The target is an RNA polymerase sigma-70 factor of the ECF subfamily from Nocardia mexicana, possibly just one domain of it. The structures and binding outcomes described here were computed by a prediction model, not measured.

Target sequence: MIGDVRPARHPPISELVRQLDTAAAARGDRSALAKVLRIVHHLAVRYCRARAGSPPHPRFEPDRVAHEICLAVMAAFPGARDRGRALLATFYDIAADRVAAQKHWDTTPEPPRKSAGNDGPGRRLTTQPARPPAMTTALAALPPVQREILILRVAVGLSAAQTAVATGTTVNAIRFAQHRALANLEAQMFSGR

The site was a largely hydrophobic surface including Met135, Leu139, Val154, Ala155 and Leu182, bordered by arginines and an N-terminal loop.

Starting 63-residue minibinder: MDDRVLFPGLKIVLEFKDNPEAYKKAAKEFLETVAKYDKESVEKYAKDDDFVHNFLFDEIFLP

This is the structural model for those sequences.
Amino acid sequence: MIGDVRPARHPPISELVRQLDTAAAARGDRSALAKVLRIVHHLAVRYCRARAGSPPHPRFEPDRVAHEICLAVMAAFPGARDRGRALLATFYDIAADRVAAQKHWDTTPEPPRKSAGNDGPGRRLTTQPARPPAMTTALAALPPVQREILILRVAVGLSAAQTAVATGTTVNAIRFAQHRALANLEAQMFSGR
Amino acid sequence: MDDRVLFPGLKIVLEFKDNPEAYKKAAKEFLETVAKYDKESVEKYAKDDDFVHNFLFDEIFLP
Repeated sequence: MIGDVRPARHPPISELVRQLDTAAAARGDRSALAKVLRIVHHLAVRYCRARAGSPPHPRFEPDRVAHEICLAVMAAFPGARDRGRALLATFYDIAADRVAAQKHWDTTPEPPRKSAGNDGPGRRLTTQPARPPAMTTALAALPPVQREILILRVAVGLSAAQTAVATGTTVNAIRFAQHRALANLEAQMFSGR
Repeated sequence: MDDRVLFPGLKIVLEFKDNPEAYKKAAKEFLETVAKYDKESVEKYAKDDDFVHNFLFDEIFLP
């Protein structure tokens, strides 16, 4: 393939994050700031959409929350960097906090109103209700730390090293949590064998 | 998409994405598996160097 000279494909998000010049952005370099803004916005959108998807919350607006996260990160990251804090740690702290706060306001319970009175005389021979995806149910059942790590690794697309930075832990802790998460998912999804 | 397809994809991302040569091989095999069940998804992601990651995001995390 002669195309090795100029790749036409989208690089992985983990590579784009690795290439950011956060020092130049913190000093006010406009080109570096624009790249940081684009990438942080992408991370925030992915994080918010992953957090919104299971279970859905009717008033949780993932793209609006992602925009707010992005603005807060851009405002905070130069000062946080002066105190020795990595961009990804600043991002994750803000993102997790903002999503948790928004979901708290969105989880006001409503009384159940459904009645089974129209179930009919059993089931119809030609139709069955759709089942929710087992993966979605299994993810919702994970301990929060494991679920967050899977979101950062799979939905946001961070490397294990980047996820360790974002969460303030080690690569080994991330790999251990991933192993436990996979075991939990496998057990949850296939326990009915 | 069937969980018997999604779970192997999840393992590929978590176990191999940080090892580019192993990831490329595993991702190619995963793409061939997806093609058996959903040719439309293969076409959607065909030019994406991070096919497995983006396929899983769409299948697992989007409502």

The binder reached this site mainly through helix 1, carrying Phe7 and Leu14, and helix 4, carrying Phe57 and Phe61. All mutations below are in the binder, and each variant is compared with the parent sequence, the best design up to that point.

## Variant 1: Helices 2 and 4

Ala22→Glu with His53→Gln was predicted to bind more tightly. His53 had hydrogen-bonded to the target's Arg46 and Val154 backbone. Gln53 gave up Arg46 but bonded to the backbones of both Val154 and Ala155, which suits a flexible amide. Position 22 made no lasting contact, so glutamine is the likelier contributor, though it was not tested alone. Both mutations were carried forward.

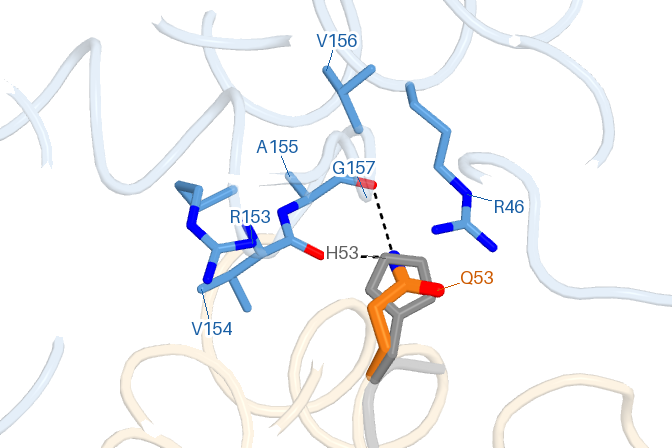
His53→Gln near the target's Arg46, Val154 and Ala155, with the old side chain gray, the new one orange and target residues blue. Throughout, dashed lines are the polar contacts of just the one model drawn; the text follows the consensus of the predictions, so the two can differ.

## Variant 2: Two phenylalanines

Phe7→Val and Phe57→Asn together ranked worse. Phe7 had spread across the target's Met135, Leu182, Leu185, Glu186, Met189 and Phe190, whereas valine reached only Glu186 and Met189. Asn57 exchanged contact with the target's Arg46, Arg49 and Ala155 for a hydrogen bond to the Val154 backbone, probably too little to repay the lost packing.

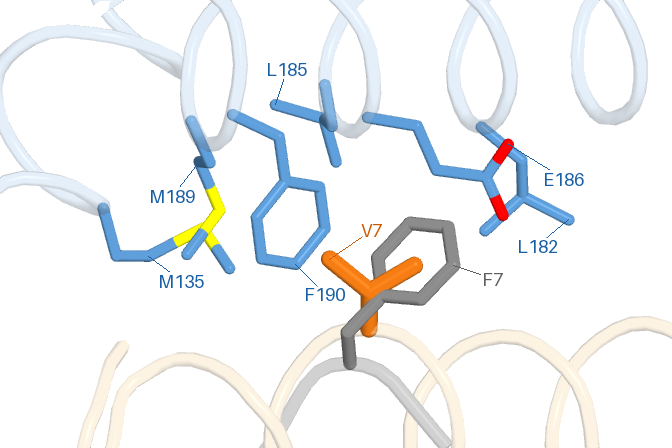
Phe7→Val beside the target's Met135, Leu182 and Phe190.

## Variant 3: Moving charges

Lys17→Leu, Asp18→Glu and Phe57→Lys were predicted to weaken binding greatly. The model could not place this binder reliably. Asp18 had formed salt bridges with the target's Arg153 and Arg175, which a longer acid might fit differently. Lysine at 57 could also be repelled by the target's Arg46 and Arg49.

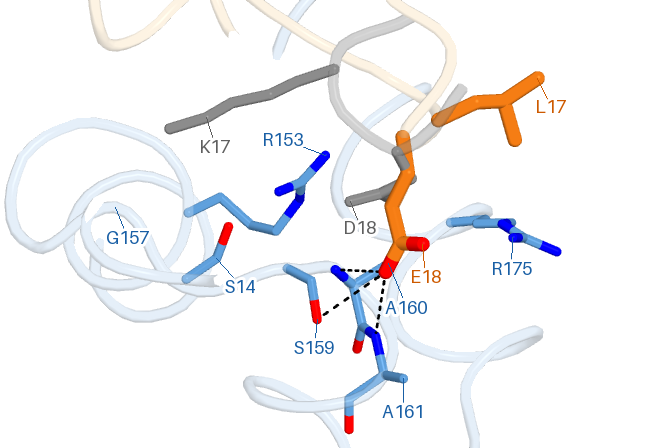
Asp18→Glu and Lys17→Leu near the target's Arg153, Gly157 and Arg175.

## Variant 4: Hydrophobic exchanges

With Leu14→Ile, Leu56→Phe and Phe57→Leu, predicted affinity decreased sharply. Ile14 kept most of leucine's neighbors but lost side-chain contact with the target's Arg153 and a backbone hydrogen bond to Gln178. Phe56 still met Val154, while Leu57 left Ala155 for Ala50. The binder's Gln53 also lost its hydrogen bonds, suggesting that shape matters here even among similarly greasy residues.

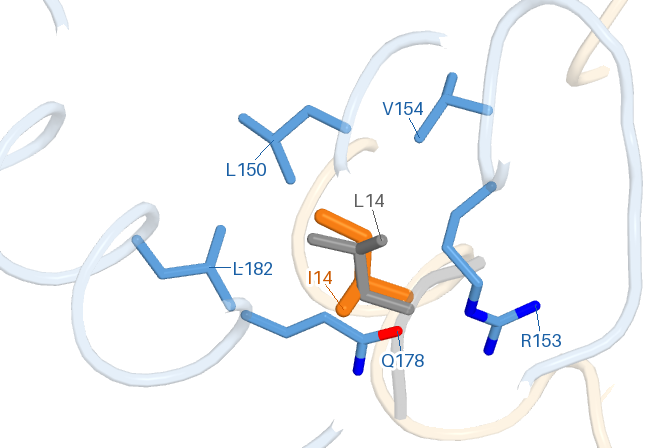
Leu14→Ile among the target's Leu150, Arg153, Val154, Gln178 and Leu182.

## Variant 5: Positions 14, 47 and 60

Leu14→Thr, Lys47→Phe and Ile60→Met ranked far worse, leaving no dependable arrangement to inspect. Threonine is shorter and more polar than leucine and may have underfilled the space by the target's Leu150, Val154 and Leu182. Replacing Ile60, which had rested against Met135 and Leu139, could also have contributed.

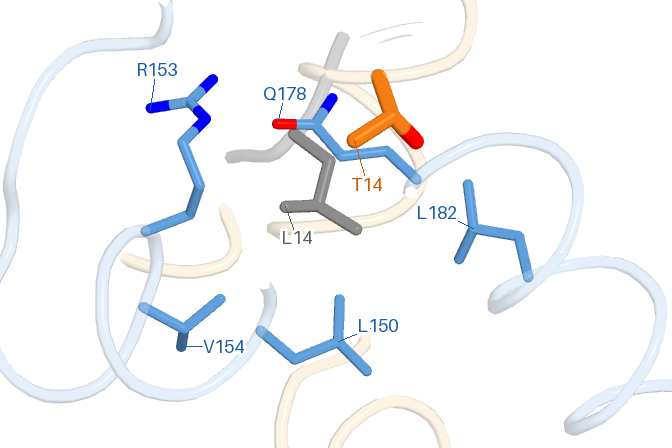
Leu14→Thr overlaid on the parent's pose, near the target's Leu150, Val154 and Leu182.

## Variant 6: Position 14 and the C-terminal end

Leu14→Met, Phe57→Asp, Ile60→Ala and Leu62→Thr were predicted to destabilize the complex severely. The binder's placement was again uncertain. Helix 4 and its tail gave up much of their nonpolar surface, and any attraction between Asp57 and the target's arginines apparently did not compensate.

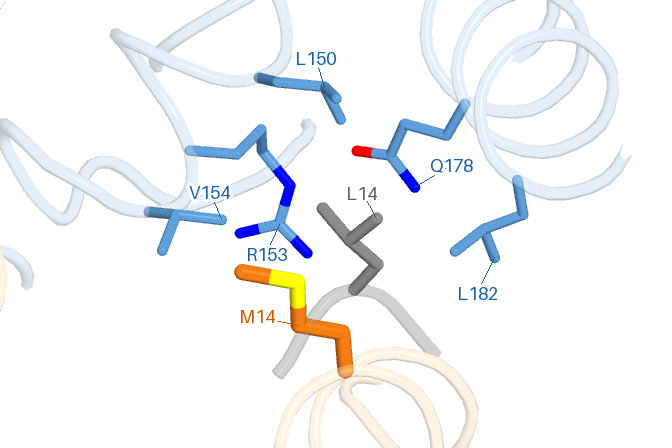
Leu14→Met superimposed on the parent's pose, beside the target's Leu150, Arg153 and Gln178.

## Variant 7: Helix 1 and position 59

Leu6→Tyr, Pro8→Leu, Glu15→Lys and Glu59→Thr were predicted to strengthen binding. Leu6 had only grazed the target's Met135, while tyrosine's broad ring lay against both Met135 and Pro133. Thr59 brushed the target, and the binder's Ile60 gained a backbone hydrogen bond to Thr136. Leu8 and Lys15 made no lasting contact, although removing proline may have steadied helix 1. No mutation can be credited alone, and all four joined the parent sequence.

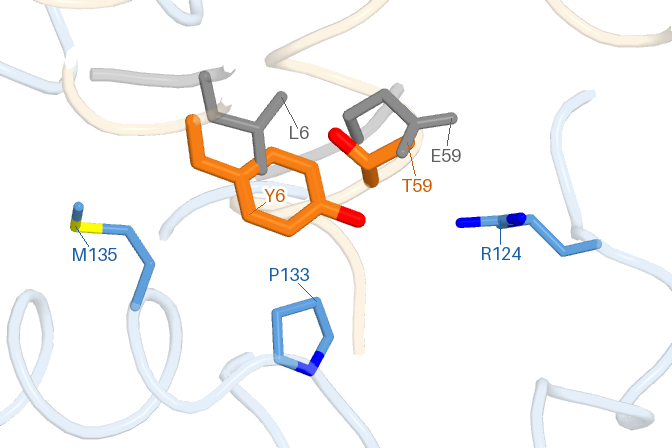
Leu6→Tyr and Glu59→Thr near the target's Arg124, Pro133 and Met135.

## Variant 8: Positions 6 and 53

Tyr6→Leu with Gln53→His ranked much worse. Leu6 touched the target's Met135 but missed Pro133, and His53 only skimmed the surface where glutamine had bonded to the Val154 and Ala155 backbones. This supports the tyrosine and glutamine as a pair without separating their effects.

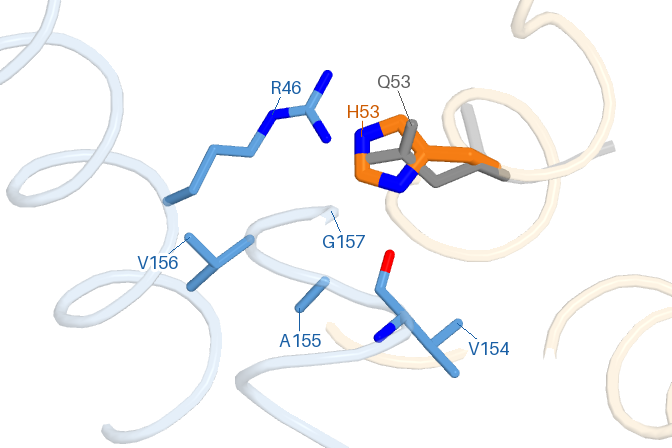
Gln53→His beside the target's Arg46, Val154 and Ala155.

## Variant 9: Positions 8, 59 and 60

Leu8→Glu, Thr59→His and Ile60→Val left predicted affinity about the same. Position 8 stayed off the target and position 59 remained marginal. Val60 lost the target's Pro133 and Leu139 but kept Met135 and the backbone bond to Thr136, so a smaller branched residue seemed tolerable here. The parent sequence was retained.

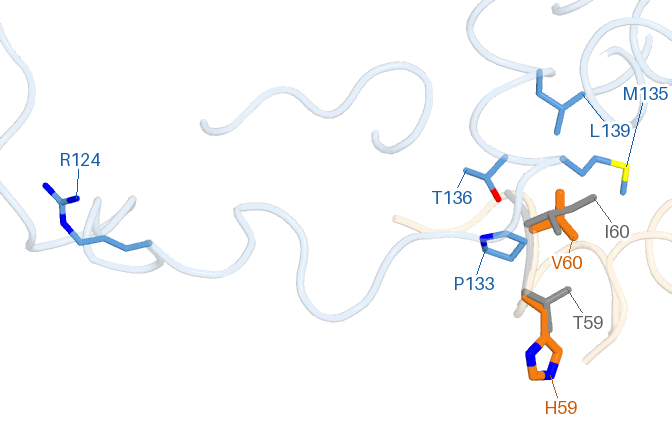
Ile60→Val and Thr59→His near the target's Pro133, Met135, Thr136 and Leu139.

## Variant 10: Positions 5 and 33

Val5→Ile and Thr33→Lys ranked about level with the parent sequence. Neither position engaged the target before or after, consistent with the unchanged prediction, and the pair was not adopted.

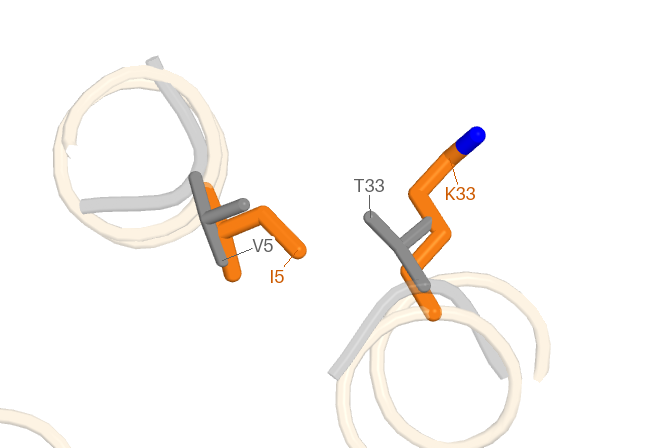
Val5→Ile and Thr33→Lys, with no target residue close enough to draw.

## Variant 11: Along helix 2

With Ala27→Ser, Leu31→Lys and Thr33→Lys, predicted affinity increased. None of these residues contacted the target, so their own contacts do not explain the gain. Elsewhere, the binder's Ala46, Lys47 and Asp48 formed new hydrogen bonds with the target's Arg9 and His10, while the binder's Asp18 lost touch with Ser159 and Ala160. The mutations may have indirectly shifted the binder's loop. This became the parent sequence.

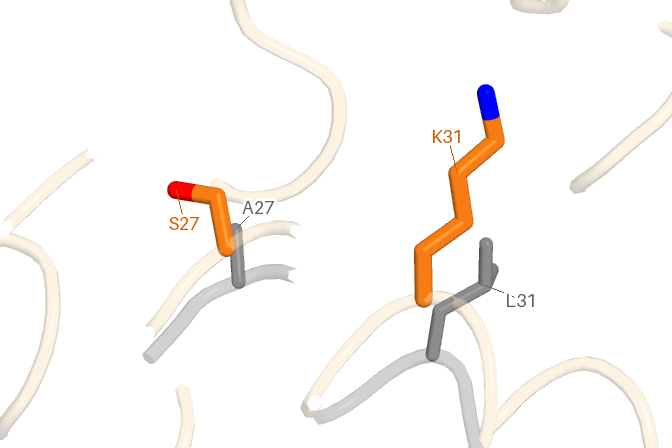
Ala27→Ser and Leu31→Lys, with no target residue within drawing range.

## Variant 12: The loop and both contact helices

Lys11→Gln, Lys47→Arg, Asp49→Asn and Ile60→Val were predicted to bind far more weakly, and the binder shifted position. The binder's Asp49 had made a salt bridge with the target's Arg9 and nestled against His10, Pro11 and Pro12. Neutral asparagine cannot form that bridge and ended up by Pro133. Arg47 and Val60 lost contact, and Gln11 only grazed Leu182. Since valine at 60 had been tolerated earlier, the lost charge is a plausible but unproven cause.

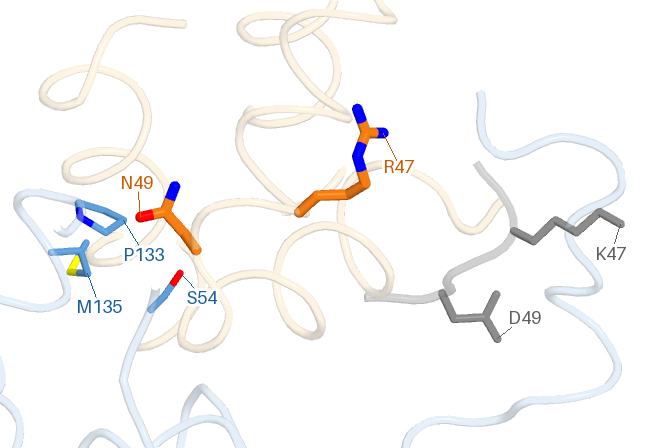
Asp49→Asn and Lys47→Arg, with the old binder laid onto the new pose, near the target's Ser54, Pro133 and Met135.

## Variant 13: Positions 53 and 57

Gln53→Leu and Phe57→Tyr were predicted to weaken binding. Leu53 touched the target's Val154 and Gly157, but its side chain could not replace glutamine's hydrogen bonds. Tyr57 kept the target's Arg46 and Ala155 while losing Arg49. Either loss could account for the decline.

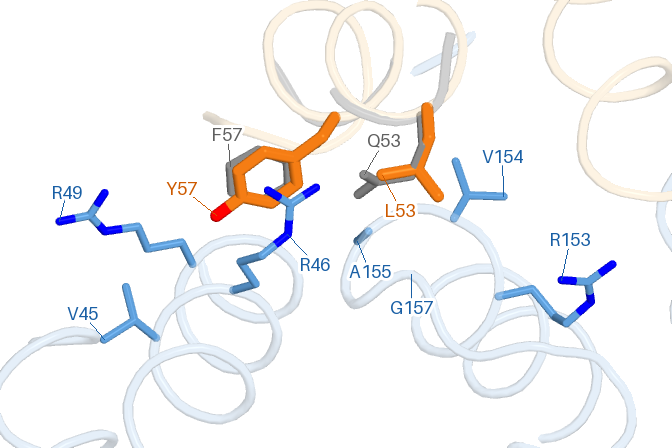
Gln53→Leu and Phe57→Tyr near the target's Arg46, Arg49, Val154 and Ala155.

## Variant 14: Positions 6 and 46

Tyr6→Leu with Ala46→Gly ranked worse. Leucine again fell short of the target's Pro133. The binder's Gly46 lost the backbone bond to Arg9, and its neighbors' bonds to His10 also disappeared, perhaps because glycine loosened the loop.

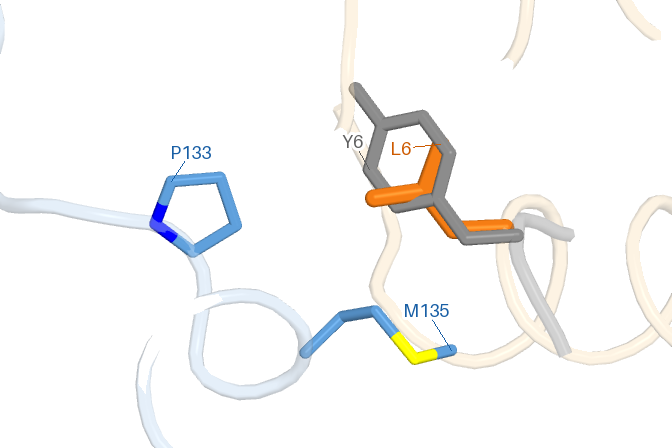
Tyr6→Leu beside the target's Pro133 and Met135.

## Variant 15: Positions 13, 14, 47 and 61

Val13→Ser, Leu14→Met, Lys47→Met and Phe61→Glu were predicted to destabilize the complex greatly, and the binder adopted a different pose. Phe61 had sat among the target's Ala50, Leu139, Leu150, Ile151, Val154 and Ala155. Glutamate, costly to bury in such nonpolar surroundings, made no lasting contact. Ser13 and Met47 also disengaged, while Met14 lost Leu150 and the backbone hydrogen bonds to Arg153 and Gln178.

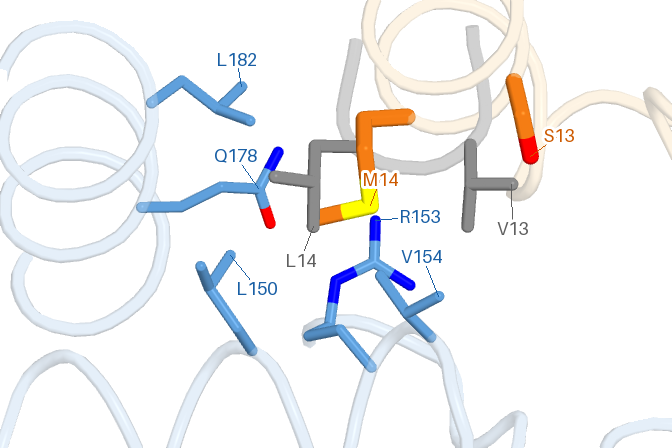
Leu14→Met and Val13→Ser near the target's Leu150, Arg153, Val154 and Gln178.

## What the target wants

The best design overall was variant 11, which also carried the mutations of variants 1 and 7. It ranked far better than the starting binder, with a confidently predicted interface.

Final sequence: MDDRVYFLGLKIVLKFKDNPEEYKKASKEFKEKVAKYDKESVEKYAKDDDFVQNFLFDTIFLP

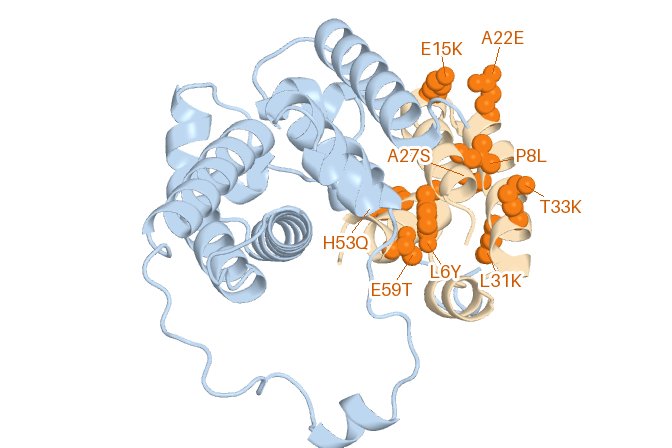
The final complex, with the target pale blue, the binder pale orange and side chains changed from the start as orange spheres.

The predictions favor large, well-fitted hydrophobic side chains on the binder: Phe7 across the target's Met135 and Leu182, Leu14 by Leu150 and Val154, Phe57 along Arg46 and Arg49, and Phe61 by Leu139 and Ile151. Around these, they favor the binder's Tyr6 reaching Pro133 and a branched hydrophobic residue at 60 against Met135. Among the binder's polar residues, they favor Gln53 bonding to the Val154 and Ala155 backbones, and Asp49 pairing with Arg9 from a loop held against His10.

The predictions argue against shrinking the binder's phenylalanines or making them polar or charged, reshaping Leu14, neutralizing Asp49 or putting glycine at 46. Because every variant combined mutations, these preferences are inferred from recurring patterns and modelled contacts.